# Substitutions in an antibody Fv against a DUF4398 domain-containing protein

The binder, an antibody Fv, covers a helical surface of a DUF4398 domain-containing protein from unclassified Verrucomicrobiota. This surface is mostly charged and polar, with a few aliphatic side chains. All structures and outcomes come from a prediction model rather than measurement, and real binding may differ.

Target sequence: MNSKDTIVRNTFLCAVAFALASCATLTKPESDVSFENLRAFEISFVDQYAVLGKRFDAAAFDAKVAEGNAKFQDAMTNEKFKARRPVLKDLADQFKAEAAHLRKKASTGKITKALAAERKRDINDNYEHAIAKKTE

Starting design: VH: EVQLLESGGGLVRPGGSLRLSCAASEFLVPFYAMVWVRQAPGKGLEWVSAIRSGGRGTYYADSVKSRFTISRDNSKNTLYLQMNSLRAEDTAVYYCARGLAFDLDVINLWGRGTLVTVSS VL: QSVLTQPPSVSAAPGQKVAVSCSGSSSDFEDNDFSWYQQLPGTAPKLLIYDDDDRISGIPDRFSGSKSGTSATLGITGLQTGDEADYYCGTLDEEQGRSVFGGGTRLTVL

The predicted pose of the binder on its target:
């Protein structure tokens, strides 16, 4: 049995696995992954409802808002994220306020593609701040 | 309690400078649109400046453009208004305020105000 | 300057009702959402109504808002002496990208 050959094979397989997997994903804290999932939900929410226009369905909209509120509640009650609760509270409060505001605009057909793009930029900026602030 | 507290007002001569501070409690400033509104003695409300959540968009009334700078310090959770080249007509109570959501036009939380007096 | 016009004053007796008007000078305001602020003597303003007719939590339902075209109206019923204040309407001037306030209306309760 040649230990040099074993070391070379293991090094190569490790390098291939390392190149195929995102190092950022492998090293991210669990709370960062939770924030990225919340961000993705909020972006999808804007995409789904901010562009609907004349096909506004209030029950479907309200159900999606309830889904979002439940995701924030789950994150805020998770003991692994206890240190992040102040940031999560602000994100949750902002989601509630924005959803209420968008509901009125969606029901009257006043959400443009430009408005939706602006909101998605604002959401992304908030989550970048939320992820960065956890290290302070 | 969610609140805003302004400081840094005072008496200054024309051409002078002041920096107003606004400390926020129980919410994070970067997540909100933040606004400065002023009120000259006996007069109505005048919008002065705003900064978007995320900090990339700043906006100014024509009367203060190039002389005033809105900014924030995320580590101190504090909003600022740097006021340069002050004039007598800048005399007012300056209110720090927070937007309801991402919108710049709905102002749902106001500070107590800080008085700026510009006189010789 | 402000493009929103409000009457300088209105008055009514306790228990009565009053309307405070806010008129935009341009059809550009037809799609705008309006807000209403109360400023009690010696205090900072506080938000009463946003998006034309939505009350902030904690504001009694005797305060109401409405809009028709470029004009907004704040209604106050069951007037109390504590309602004596200055009332401001506000909106976003989309052409200028900035907030605009009306000149204010002083409510006197006599």
């Amino acid at each position: 049995m040649n230990s040099k050959d074993t070391i070379v094979r293991n090094t190569f397989l490790c390098a291939v696995a390392f190149a195929l997997a995102s190092c950022a994903t492998l090293t991210k804290p669990e709370s960062d992954v939770s924030f990225e999932n919340l961000r993705a939900f909020e972006i999808s929410f804007v995409d789904q409802y901010a562009v609907l226009g004349k096909r506004f369905d209030a029950a479907a909209f309200d159900a999606k808002v309830a889904e979002g509120n439940a995701k924030f509640q789950d994150a805020m009650t998770n003991e692994k994220f206890k240190a992040r609760r102040p940031v999560l509270k602000d994100l949750a409060d902002q989601f509630k306020a924005e959803a209420a505001h968008l509901r009125k605009k969606a029901s009257t057909g006043k959400i443009t593609k430009a408005l939706a793009a602006e909101r998605k930029r604002d959401i992304n900026d908030n989550y970048e701040h939320a992820i960065a602030k956890k290290t302070e | 309690e969610v609140q805003l507290l302004e400081s840094g007002g005072g008496l200054v001569r024309p051409g002078g400078s002041l920096r107003l501070s606004c400390a926020a409690s129980e919410f994070l400033v970067p997540f909100y649109a933040m606004v400065w509104v002023r009120q000259a003695p006996g007069k109505g409300l005048e919008w002065v400046s705003a900064i978007r959540s995320g900090g990339r968009g700043t906006y100014y009334a024509d009367s203060v453009k190039s002389r005033f700078t809105i900014s924030r310090d995320n580590s101190k959770n504090t909003l600022y208004l740097q006021m340069n080249s002050l004039r007598a007509e800048d005399t007012a109570v300056y209110y720090c305020a927070r937007g309801l959501a991402f919108d710049l036009d709905v102002i749902n939380l106001w500070g107590r105000g800080t008085l700026v007096t510009v006189s010789s | 300057q402000s493009v929103l016009t409000q009457p300088p004053s209105v008055s009514a007796a306790p228990g009565q009702k009053v309307a405070v008007s806010c008129s935009g000078s341009s059809s550009d305001f037809e799609d705008n959402d309006f807000s209403w602020y109360q400023q009690l003597p010696g205090t900072a303003p506080k938000l009463l109504i946003y998006d034309d007719d939505d009350r902030i939590s904690g504001i009694p339902d005797r305060f109401s808002g409405s809009k028709s075209g470029t004009s907004a109206t704040l209604g106050i019923t069951g007037l109390q002496t504590g309602d004596e204040a200055d009332y401001y309407c506000g909106t976003l001037d989309e052409e200028q990208g900035r907030s605009v306030f009306g000149g204010g209306t002083r409510l006197t309760v006599l």

Numbering is sequential along each chain, not by an antibody scheme. Substituted positions and residues marked heavy-chain or light-chain belong to the binder, and all others to the target. Each variant is built on, and compared with, the baseline: the best design so far.

## Heavy-chain R to S at position 52, G to S at 57 and L to Y at 100

This variant is predicted to bind much more weakly and has no reliable pose. In the baseline, heavy-chain R52 forms salt bridges with E118 and D122, while the other two positions hardly engage the target. Losing the arginine is a plausible cause, though not isolated here.

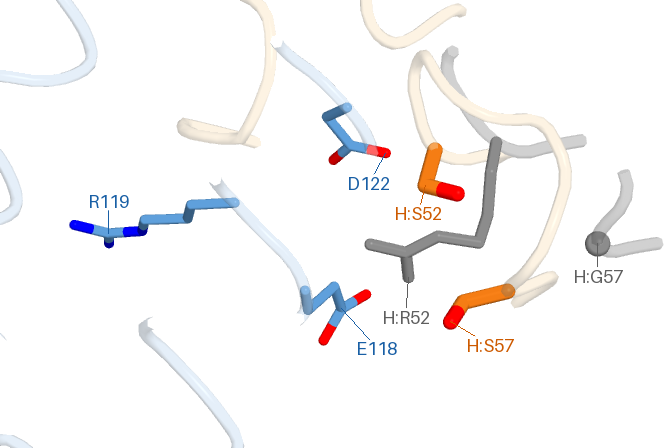
Heavy-chain R to S at position 52 and G to S at 57, with old side chains gray, new ones orange, and target E118, R119 and D122 blue. In every panel, a dashed line is a polar contact in that particular model; the text follows the consensus of the predictions, so the two can differ.

## Heavy-chain L to V at position 28, F to Y at 31 and G to R at 54

Predicted binding is much weaker, and the Fv cannot be placed with confidence. Heavy-chain L28 and F31 originally rest against V87 and D90, and heavy-chain G54 grazes D125, N126 and H129. Added bulk may crowd this patch, but no single substitution can be blamed.

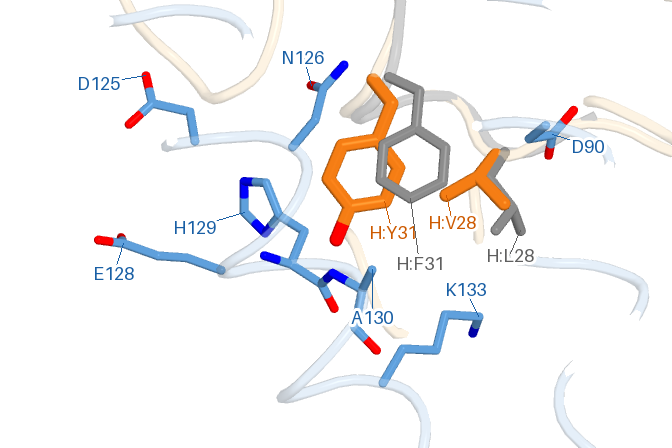
Heavy-chain F to Y at position 31 and L to V at 28, overlaid on the baseline pose near target D90, N126 and H129.

## Heavy-chain L to T at position 28, F to L at 31 and L to R at 104

The combination is predicted to bind more tightly and becomes the baseline. Heavy-chain T28 keeps the backbone hydrogen bond to D90 and adds another through its hydroxyl, a natural partner for a carboxylate. Heavy-chain L31 covers less surface than phenylalanine but retains D90, L91 and N126, gaining a backbone hydrogen bond to N126. Position 104 makes no lasting contact before or after. The new bonds may explain the gain, though the contributions are inseparable.

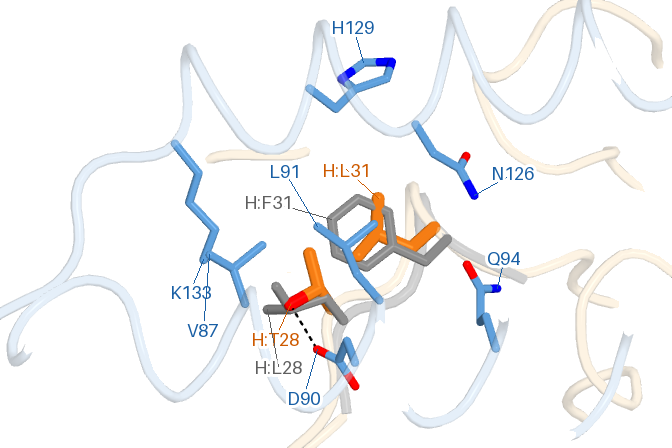
Heavy-chain F to L at position 31 and L to T at 28, with target D90, L91 and N126.

## Heavy-chain P to L at position 30, L to H at 31 and R to Y at 56

Much weaker binding is predicted, with no dependable pose. The substitutions replace a proline against H129, a leucine against L91 and an arginine paired with D125. Any of these losses could matter.

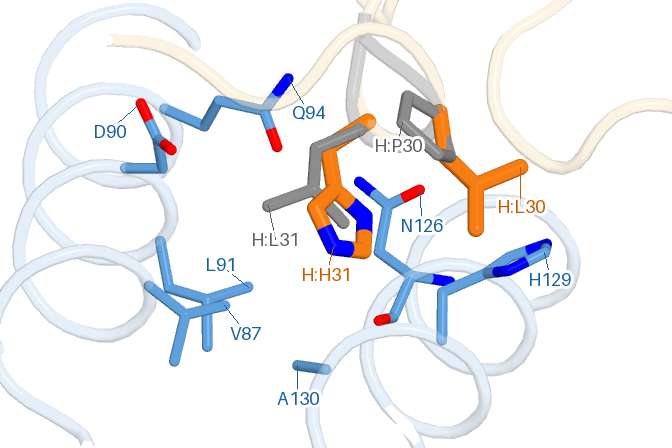
Heavy-chain L to H at position 31 and P to L at 30, overlaid on the baseline pose near target L91, N126 and H129.

## Heavy-chain R to S at position 56, L to V at 100 and F to V at 102

This variant is predicted to bind more weakly. At position 56, the salt bridge to D125 becomes a hydrogen bond, and position 100 loses a marginal contact with A97. Heavy-chain V102 still meets R119 and D122 but, unlike phenylalanine, misses E98 and I123. The smaller side chains probably sacrifice both packing and charge pairing.

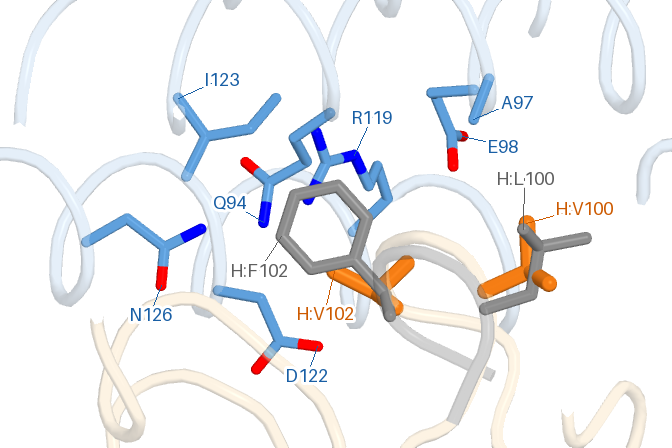
Heavy-chain F to V at position 102 and L to V at 100, with target A97, E98, R119 and I123.

## Heavy-chain L to I at position 31

With isoleucine, the Fv is predicted to bind more weakly. The residue gains contact with V87 but loses its backbone hydrogen bond to N126, which now bonds to heavy-chain S53. Branching next to the backbone may suit this site poorly.

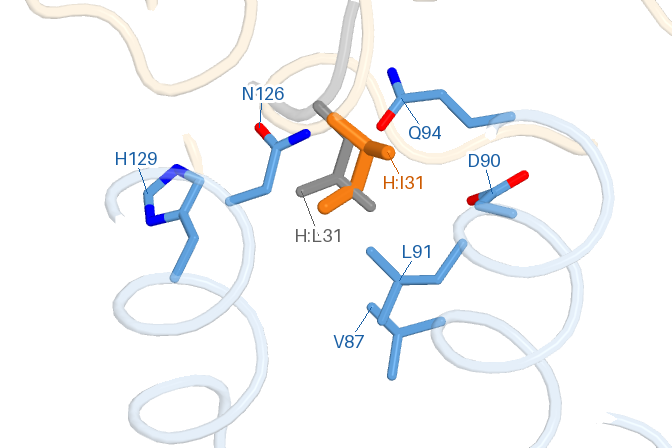
Heavy-chain L to I at position 31, with target V87, L91 and N126.

## Heavy-chain Y to F at position 32, S to A at 53 and D to E at 103

Together, these substitutions greatly weaken predicted binding. Position 32 loses its hydrogen bond to D90 and the pose shifts, separating heavy-chain L31 from D90 and heavy-chain F102 from D122. Position 53 stays marginal, and heavy-chain E103 preserves the bonds to H101 and R119, leaving the missing tyrosine hydroxyl as the main suspect.

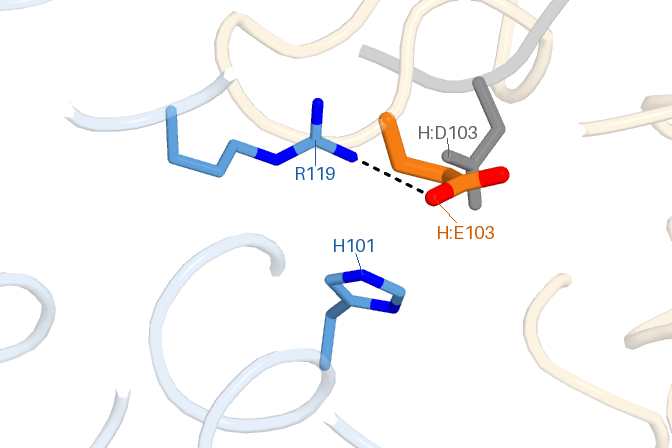
Heavy-chain D to E at position 103, with target H101 and R119.

## Heavy-chain R to N at position 52, R to S at 56 and F to Y at 102

The variant is predicted to bind far more weakly, and its placement is uncertain. It removes the arginines paired with E118, D122 and D125 and adds a hydroxyl to the ring beside I123. Lost charge pairing, poorer ring fit or both could be responsible.

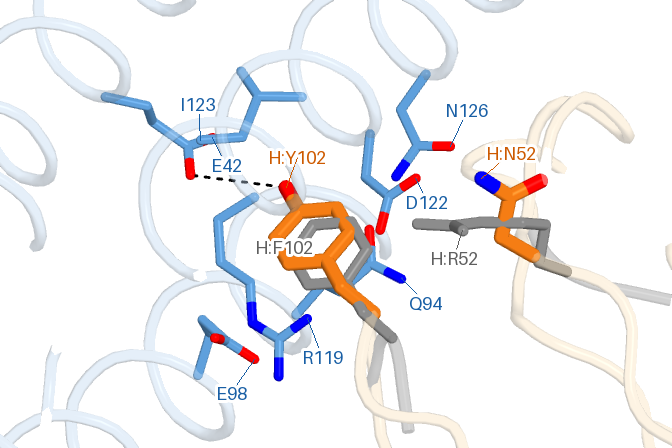
Heavy-chain F to Y at position 102 and R to N at 52, with target E98, R119, D122 and I123.

## Heavy-chain P to K at position 30

Lysine makes predicted binding much weaker. It lies against H129 as proline does, but neighbouring heavy-chain L31 loses its backbone hydrogen bond to N126. That alone hardly explains so large an effect; proline's rigidity may help shape the loop.

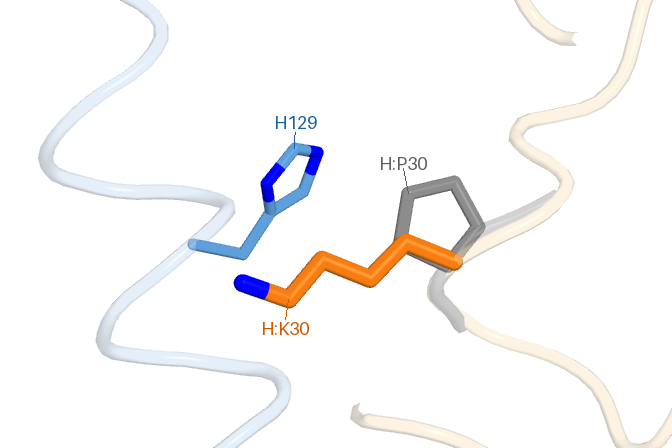
Heavy-chain P to K at position 30, with target H129.

## Heavy-chain A to T at position 101

The threonine variant is predicted to bind more tightly and is carried forward. Where alanine only brushes the helix, threonine sits against A97 and E98 and hydrogen-bonds to E98, so its methyl and hydroxyl groups seem to suit this mixed surface. Elsewhere, heavy-chain F102 reaches N126 and light-chain D31 pairs with K110, while heavy-chain D103 loses its bond to H101.

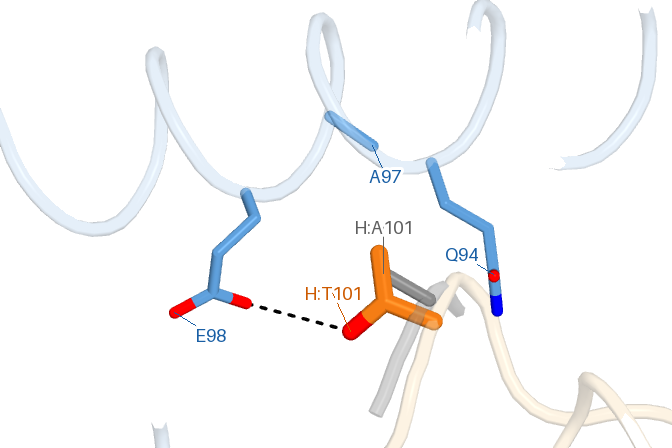
Heavy-chain A to T at position 101, with target Q94, A97 and E98.

## Heavy-chain R to A at position 52

With alanine here, the Fv is predicted to bind much more weakly. The position loses its salt bridges to E118 and D122 and makes no stable contact. Heavy-chain R56 picks up D122, but apparently cannot replace a positive charge that reaches both acids.

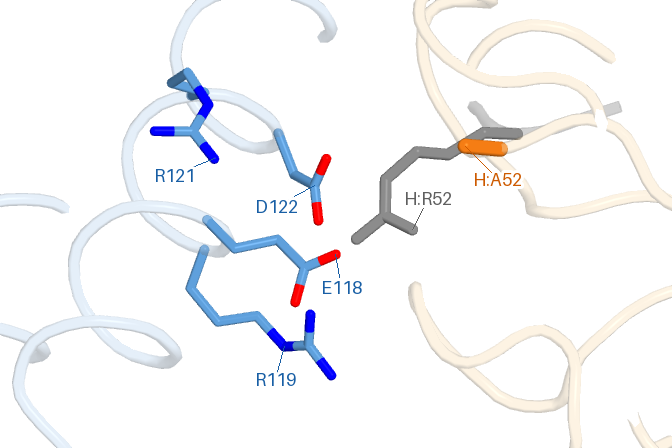
Heavy-chain R to A at position 52, with target E118 and D122.

## Heavy-chain Y to F at position 32

Phenylalanine alone gives far weaker predicted binding. The ring keeps Q94 but loses the hydrogen bond and packing with D90. The pose moves, and heavy-chain L31 loses its D90 contact and its bond to N126, suggesting that the hydroxyl anchors the loop.

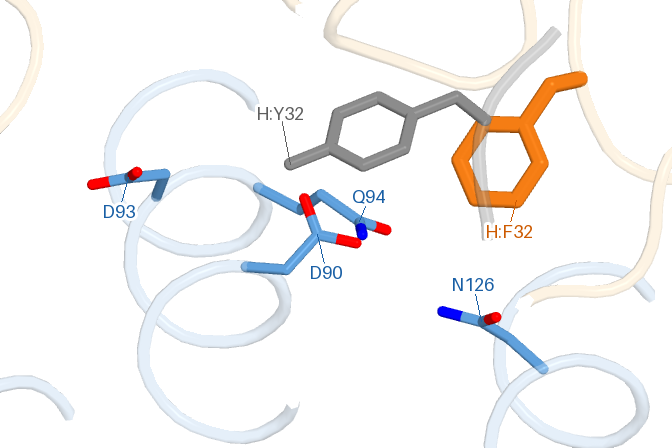
Heavy-chain Y to F at position 32, with target D90, Q94 and N126.

## Light-chain D to K at position 54

The charge-reversed variant is predicted to bind more weakly. Aspartate forms a salt bridge with K104, whereas lysine merely skims A100. Light-chain D52 now pairs with K104, which may soften the loss.

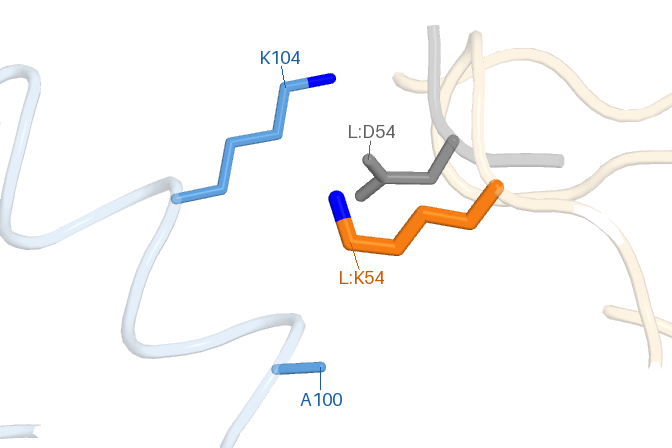
Light-chain D to K at position 54, with target A100 and K104.

## Heavy-chain L to V at position 31

Weaker binding is predicted for valine. It keeps the backbone hydrogen bonds but no longer packs against L91 or N126. Taken with the isoleucine result, this suggests the site prefers leucine's reach and more distant branch point.

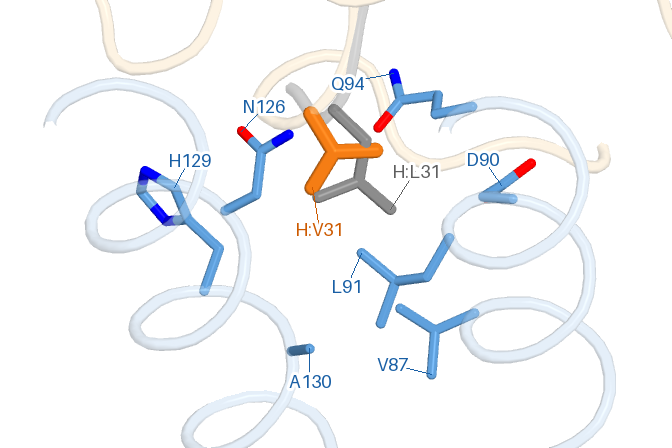
Heavy-chain L to V at position 31, with target D90, L91 and N126.

## Heavy-chain R to L at position 56

The leucine variant is predicted to bind much more weakly. In this baseline, arginine only grazes R121 and D125, and leucine grazes D125, so local contacts explain little. Lost attraction to the acidic patch may contribute, as may the broken salt bridge between light-chain D31 and target K110.

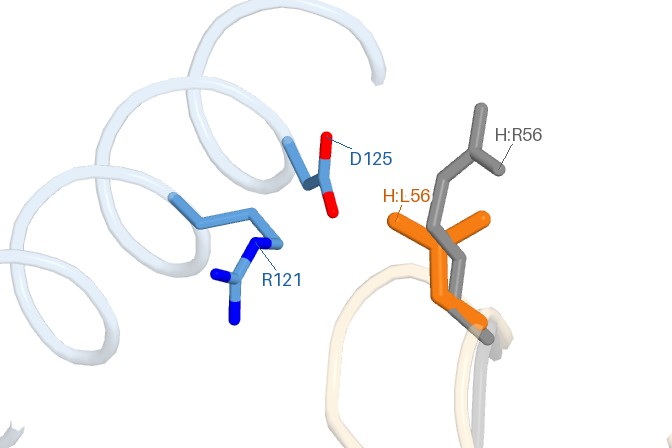
Heavy-chain R to L at position 56, with target R121 and D125.

## Heavy-chain S to N at position 53

With asparagine, the Fv is predicted to bind more tightly, and the substitution is kept. Serine scarcely reaches D122 and N126, whereas the longer amide hydrogen-bonds to N126. Heavy-chain L31 gains H129 and heavy-chain R56 pairs with D122, although heavy-chain F102 leaves N126. Serine also bonds to N126 in several less favoured variants, so the accompanying changes probably matter too.

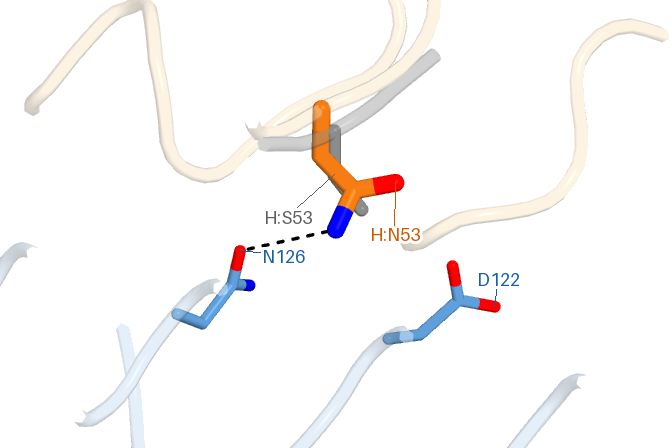
Heavy-chain S to N at position 53, with target D122 and N126.

## The resulting design and the target's preferences

The best design combines heavy-chain L to T at position 28, F to L at 31, S to N at 53, A to T at 101 and L to R at 104. It is predicted to bind much more tightly than the starting design, through a confidently modelled interface.

Final sequence: VH: EVQLLESGGGLVRPGGSLRLSCAASEFTVPLYAMVWVRQAPGKGLEWVSAIRNGGRGTYYADSVKSRFTISRDNSKNTLYLQMNSLRAEDTAVYYCARGLTFDRDVINLWGRGTLVTVSS VL: QSVLTQPPSVSAAPGQKVAVSCSGSSSDFEDNDFSWYQQLPGTAPKLLIYDDDDRISGIPDRFSGSKSGTSATLGITGLQTGDEADYYCGTLDEEQGRSVFGGGTRLTVL

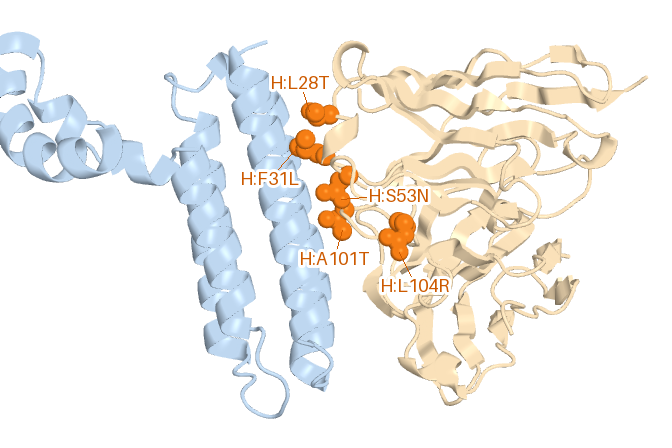
The final complex, with the target pale blue, the binder pale orange and side chains that differ from the start as orange spheres.

Around D90, L91, N126 and H129, the predictions favour hydroxyls at heavy-chain positions 28 and 32, proline at 30, leucine at 31 and an amide at 53. The acidic patch of E118, D122 and D125 is best met by heavy-chain R52 and R56, and basic K104 and K105 by light-chain aspartates. Heavy-chain F102 supplies broad aromatic packing, although it and position 28 are varied only in combinations. Threonine is favoured at heavy-chain position 101, even though it is not among the final model's main contacts.

The predictions argue against removing either arginine, the tyrosine hydroxyl or the proline, against isoleucine or valine at heavy-chain position 31, and against a positive charge at light-chain position 54.